# Tuning a nanobody against a Hymenobacter STAS/SEC14 protein

The surface this nanobody covers is helical, a patch of alanine, valine and leucine side chains mixed with polar and charged ones. It belongs to a STAS/SEC14 domain-containing protein from Hymenobacter.

The target, possibly one domain of the full protein: MMVTSVAIPVGSFKNEAAHLSIHPAGFLHLTWLPGSASGAATRAVFEYILHALHALGYSKVLSDQRQMVPPSNEDTAWYVLDWLPRAAEQGYRYGALVSANHLFARLALHSISQQAMRQSTLVYQHFDREDVAIDWLLAQQ

The starting nanobody: QVQLQESGGGLVQAGGSLRLSCAASGSISDIDLVGWYRQAPGKQREFVAISSLGRTRYAGSVKGRFTISRDNAKNTVYLQMNSLEPEDTAVYYCNVDTILGDYWGQGTQVTVSA

Backbone model:
């Protein structure tokens, strides 16, 4: 009797925190929605990203943060100390970040990206325009 | 502007222990990411341990031997280093990351002799 590995299906995902799609050029396209989402909804987005990175063998995420409010302190600690190490292990390498319009969110998300790069091989870069962010992301590797 | 001062470094034989302290000139909040990094001669600075809101993460090379902790009343971060090995020899830096910026100490030398 042989146990057969089953491929985990992956497609687009959405909830009240964000929309995620698979871009045909080979990256995950994440768009954060306005307003405060529950911690559960935010973490569900990140868990789906981890599933998708694993299933597709992708290393690139575009994160459109323009409509984000500042993330909660608990979600930030979870992201930096729990999610990021797991994502890096799955081969996540490049994040193109379209900067938040909200000043405090922009500062917080910049700080989080610097923390991520200090503890891993991840490369984050912030952009004001999505088309420039996509061009940069596609040029990596 | 937070100023950080490390202490507790020195020379120790392999298998020994040291406790590093990092005193902050201002309040350290539970939400701030506190950490220890190290840099050996000729190598890049590497992550050792970080903590925020009761969560911790360690580099694989120190897991089970090192423990990060803090004392909020004293605005102090600690690194307890047990079972030290010669490859732990480095300058150890304290770091406090906030949304307004990150702050680093000047470093304290740890030397582990065989």

Nothing here is measured in a lab: both structures and outcomes are computed predictions. Residues are numbered sequentially along each chain, without an antibody numbering scheme. Each mutant is made from the running best and compared with it.

## L53V

Once L53V is introduced, the predicted interaction with the target weakens sharply. The binder's Leu53, in CDR2, rests against the target's Asn73, Glu74 and Ala77, and the valine mutant has no reliable placement. Valine is also hydrophobic, but it is shorter and may fail to reach the helix.

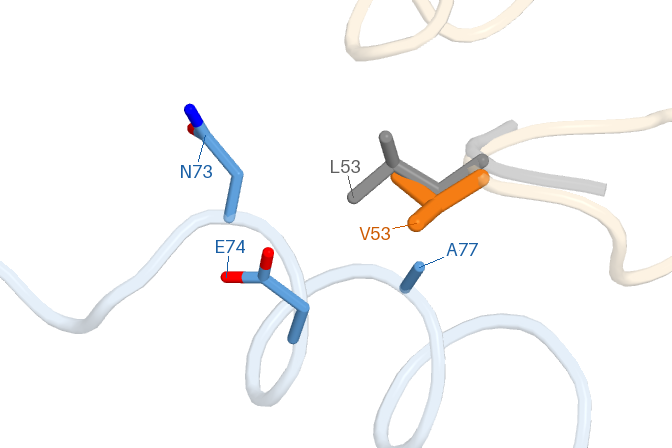
L53V beside Asn73, Glu74 and Ala77, with the old side chain gray, the new one orange and target residues blue. Dashes in these pictures mark polar contacts in a single prediction; the text goes by what most predictions agree on, which may be fewer bonds.

## R55E

The likely effect of R55E is that binding gets much weaker. Arg55 in CDR2 lies along the target's Ala77, Trp78 and Leu81 and forms a salt bridge with Asp82, though it also sits near the positive Arg43. With glutamate, no convincing complex emerges. Placing an acid near Asp82 probably costs more than relieving the repulsion from Arg43 gains.

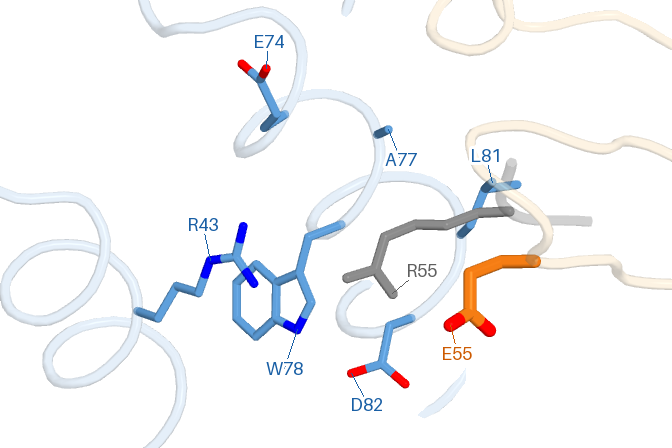
R55E among the target's Arg43, Glu74, Ala77, Trp78, Leu81 and Asp82.

## L33F

The L33F mutant's predicted engagement with the target intensifies greatly. Leu33 in CDR1 touches the target's Leu81 and Gln115, whereas phenylalanine spreads over Thr76, Val80 and Leu81. The binder's Asp97 also gains a hydrogen bond to Gln115. A broad ring seems to cover this largely nonpolar patch better, and L33F becomes the running best.

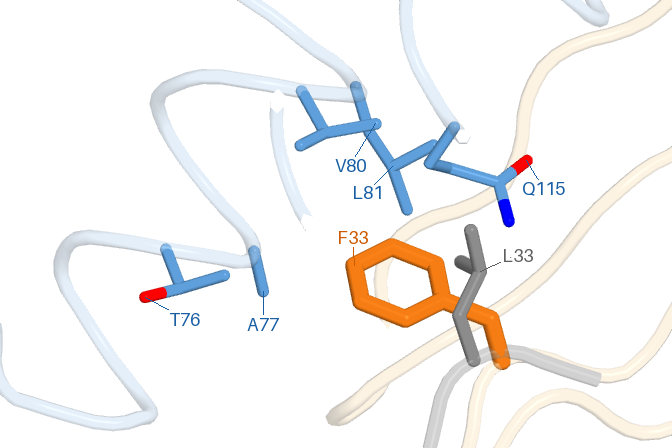
L33F with the target's Thr76, Val80, Leu81 and Gln115.

## R57E

Under R57E, the interface is expected to become far weaker. Arg57 in CDR2 leans on the target's Pro85 and hydrogen-bonds to the backbone and side chain of Gln119. Glutamate is shorter and cannot donate hydrogen bonds, which may be why the mutant cannot be placed with confidence.

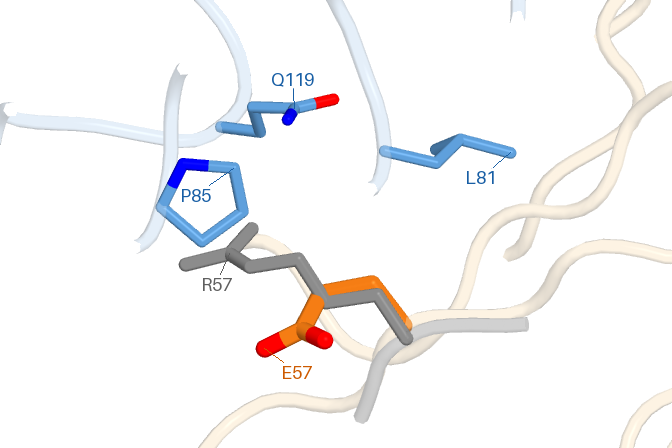
R57E near the target's Leu81, Pro85 and Gln119.

## F33Y and D97R

The sequence containing F33Y and D97R is predicted to bind much more loosely, with no dependable arrangement. Tyrosine adds a hydroxyl to the ring facing the target's Thr76, Val80 and Leu81. Arginine replaces a CDR3 aspartate that hydrogen-bonds to the target's Gln115 and pairs with Arg118. Setting positive against positive is the natural suspect, but the pair does not isolate it.

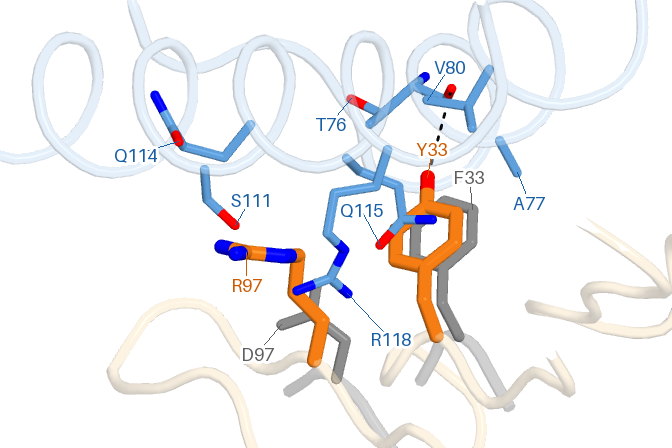
F33Y and D97R with the target's Thr76, Val80, Gln115 and Arg118.

## I50S

After I50S, the modelled interface is far less stable. Ile50 in CDR2 sits against the target's Leu81, and the serine mutant finds no clear position. A small polar side chain presumably removes hydrophobic support, either for the contact or for the loop itself.

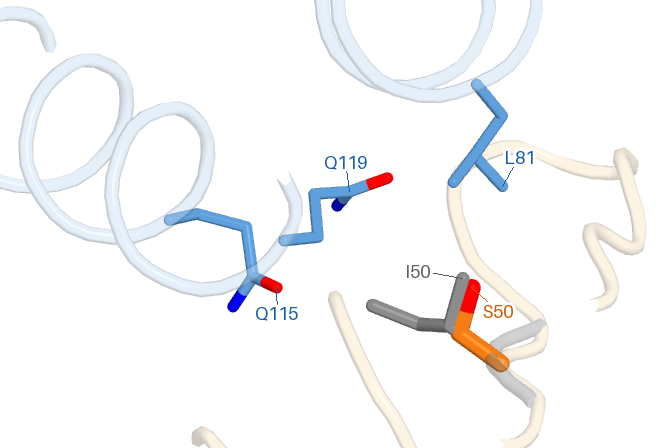
I50S laid onto the earlier design's pose, near the target's Leu81, Gln115 and Gln119.

## F33I

With F33I in place, the predicted interaction weakens. Isoleucine keeps the target's Val80 and reaches Gln115, but gives up Thr76 and Leu81. A compact, branched side chain apparently cannot span what the ring does, and Phe33 stays.

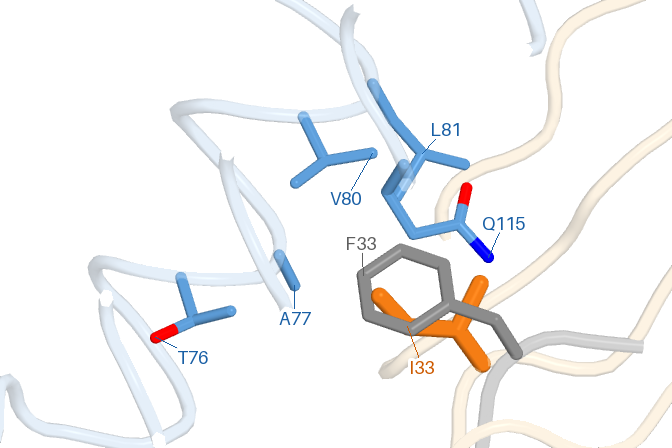
F33I facing the target's Thr76, Val80, Leu81 and Gln115.

## F33W and S51V

The expected effect of F33W with S51V is that binding gets stronger. Tryptophan retains the target's Thr76, Val80 and Leu81 and adds Gln115. The binder's Ser51 only grazes Leu81, and valine there makes no lasting contact. Elsewhere, the binder's Ile50 shifts from Leu81 to Gln119, and its Asn95 gains a hydrogen bond to the target's Arg118 as its Trp104 loses touch with that residue.

The larger ring is a tempting explanation, although Val51 could help by shaping CDR2. Both changes enter the running best.

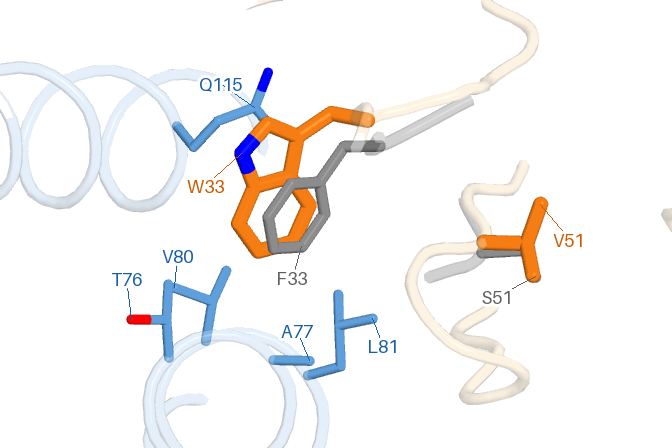
F33W and S51V with the target's Thr76, Val80, Leu81 and Gln115.

## W33I and S52Y

With W33I and S52Y, predicted engagement fades badly. Ile33 holds the target's Val80 and Gln115 but loses Thr76 and Leu81. In CDR2, Ser52 just brushes Ala77 and Leu81, while tyrosine settles on Thr76 and Ala77.

Other binder residues adjust: Tyr37 hydrogen-bonds to Gln115, Ile50 returns to Leu81, and Arg55 pairs with Glu74. The earlier F33I result casts suspicion on isoleucine, but this mutant alone cannot separate the changes.

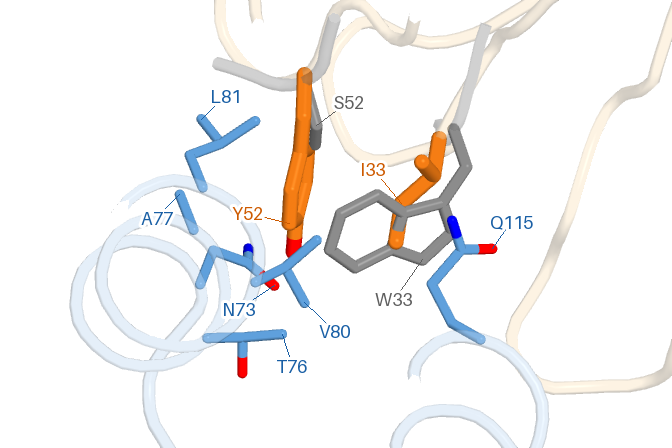
W33I and S52Y beside the target's Thr76, Ala77, Val80, Leu81 and Gln115.

## W33L

Under W33L, the interface is predicted to become much weaker. Restoring the original leucine removes the ring that stretches from the target's Thr76 to Gln115, and no trustworthy complex results. Whatever Val51 contributes, it does not make up for that loss.

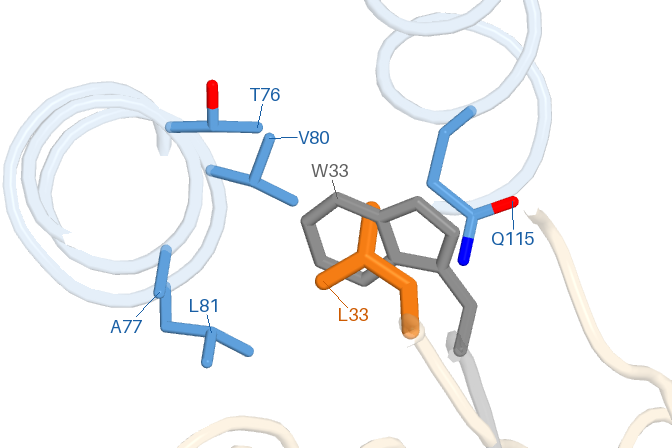
W33L opposite the target's Thr76, Val80, Leu81 and Gln115.

## W33N and D102E

The sequence carrying W33N and D102E is computed to bind far more loosely, and its position on the target is uncertain. Asparagine offers a small polar group where tryptophan covers the target's Val80 and Leu81. In CDR3, glutamate keeps the charge of Asp102 but lengthens a side chain already paired with the target's Arg118. The lost ring could be explanation enough, leaving the effect of D102E unknown.

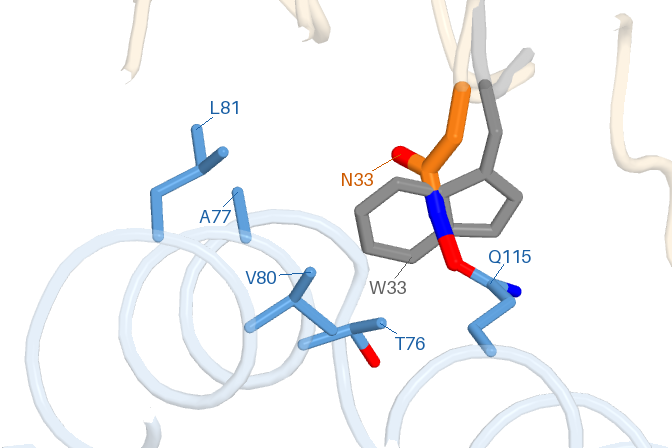
W33N with the target's Thr76, Val80, Leu81 and Gln115.

## D97P

The interface after D97P is predicted to be much less stable. Proline still touches the target's Gln115, but replaces neither aspartate's hydrogen bond to it nor the salt bridge to Arg118. The binder's Asn95 also loses its bond to Arg118. New contacts from the binder's Trp33 to Ala77, and its Ile99 to Leu107 and Ala108, do not compensate. The polar network seems to matter, though proline may also distort CDR3.

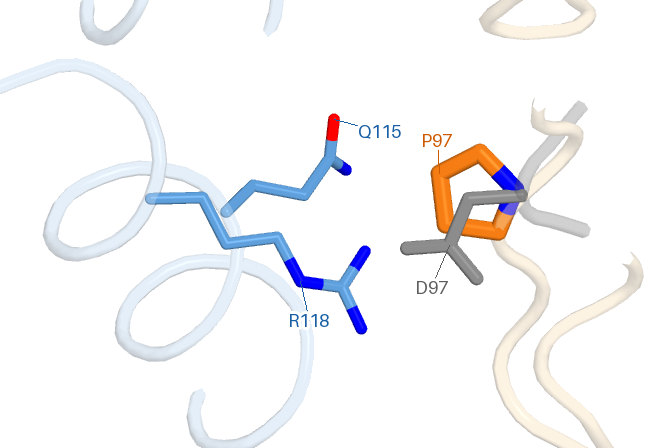
D97P next to the target's Gln115 and Arg118.

## I31L

Once I31L is made, the modelled interaction weakens. Both side chains at this CDR1 position touch the target's Asn73, so the contacts do not explain the difference.

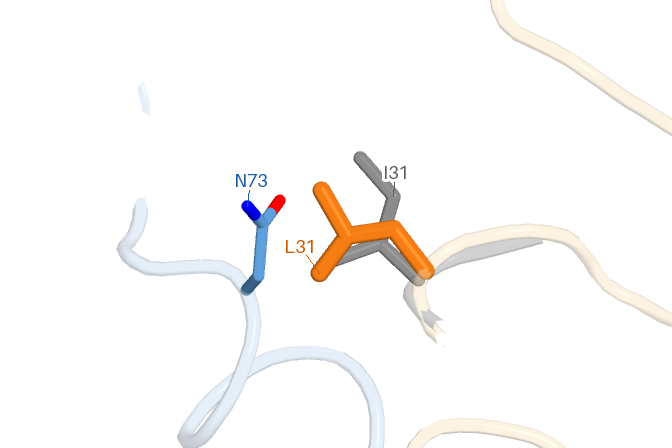
I31L beside the target's Asn73.

## I50M and L53D

The predicted effect of I50M with L53D is far weaker binding, without a well-defined complex. Flexible methionine replaces an isoleucine that now rests on the target's Gln119. Aspartate removes leucine's packing against Asn73, Glu74 and Ala77 and brings a negative charge toward Glu74. Repulsion is plausible, but either change could contribute.

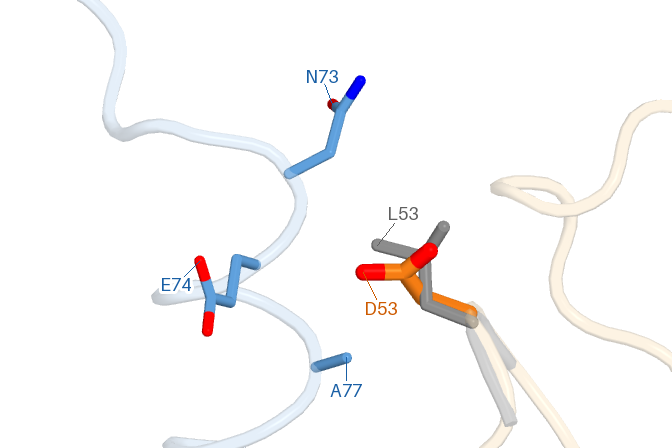
L53D near the target's Asn73, Glu74 and Ala77.

## S52Y

The S52Y mutant's engagement is predicted to intensify. Tyrosine lies against the target's Thr76 and Ala77, apparently filling space that serine leaves open. The binder's Arg55 moves away from the like-charged Arg43, while losing contact with Trp78 and Leu81.

S52Y joins the running best. Its benefit here points to W33I as the cause of the earlier pair's decline, and shows how a harmful change can hide a useful one.

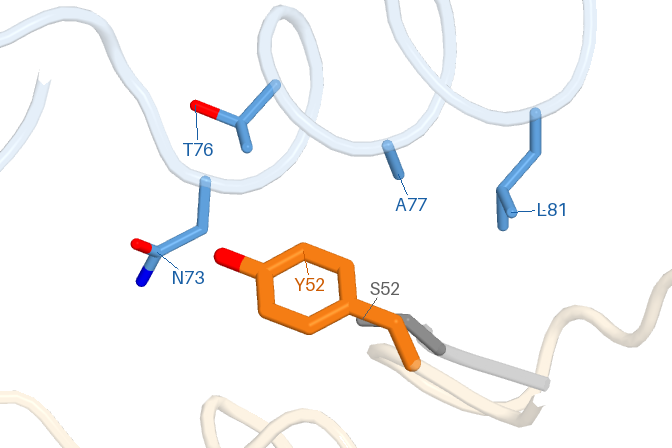
S52Y with the target's Asn73, Thr76, Ala77 and Leu81.

## W33Y

Under W33Y, the interface is expected to become weaker. Tyrosine keeps the target's Val80 and Gln115 but loses Thr76 and Leu81. The binder's Leu53 also slips off Glu74, and its Arg57 loses the bond to Gln119's backbone. An aromatic ring alone seems insufficient to match tryptophan's broad surface.

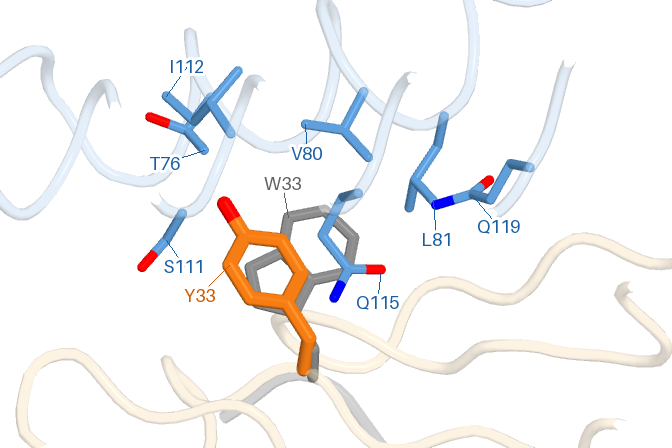
W33Y among the target's Thr76, Val80, Leu81, Gln115 and Gln119.

## What this target wants

The best design overall carries L33W, S51V and S52Y. Its interface is confidently predicted and computed to be far better than the starting one.

Its sequence: QVQLQESGGGLVQAGGSLRLSCAASGSISDIDWVGWYRQAPGKQREFVAIVYLGRTRYAGSVKGRFTISRDNAKNTVYLQMNSLEPEDTAVYYCNVDTILGDYWGQGTQVTVSA

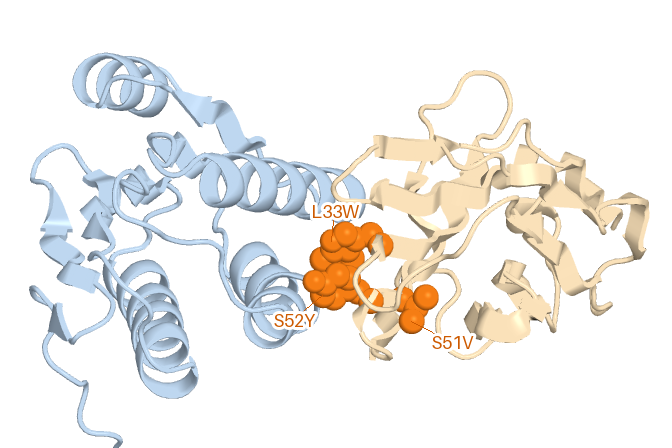
The final complex, with the target pale blue, the binder pale orange and side chains that differ from the start as orange spheres.

The predictions favor large rings over the target's Thr76, Ala77, Val80 and Leu81, supplied by tryptophan at binder position 33 and tyrosine at 52. Around them, they favor keeping the hydrophobic Ile31, Ile50 and Leu53, where even the conservative changes I31L and L53V lose ground.

They also favor matched polar partners. The binder's Asn95, Asp97 and Asp102 gather around the target's Arg118, its Arg55 pairs with Glu74 in the final model, and its Arg57 bonds to the backbone of Gln119. The changes to avoid, on these predictions, are smaller side chains at 33, serine at 50, glutamate at 55 or 57, and giving up the aspartate at 97.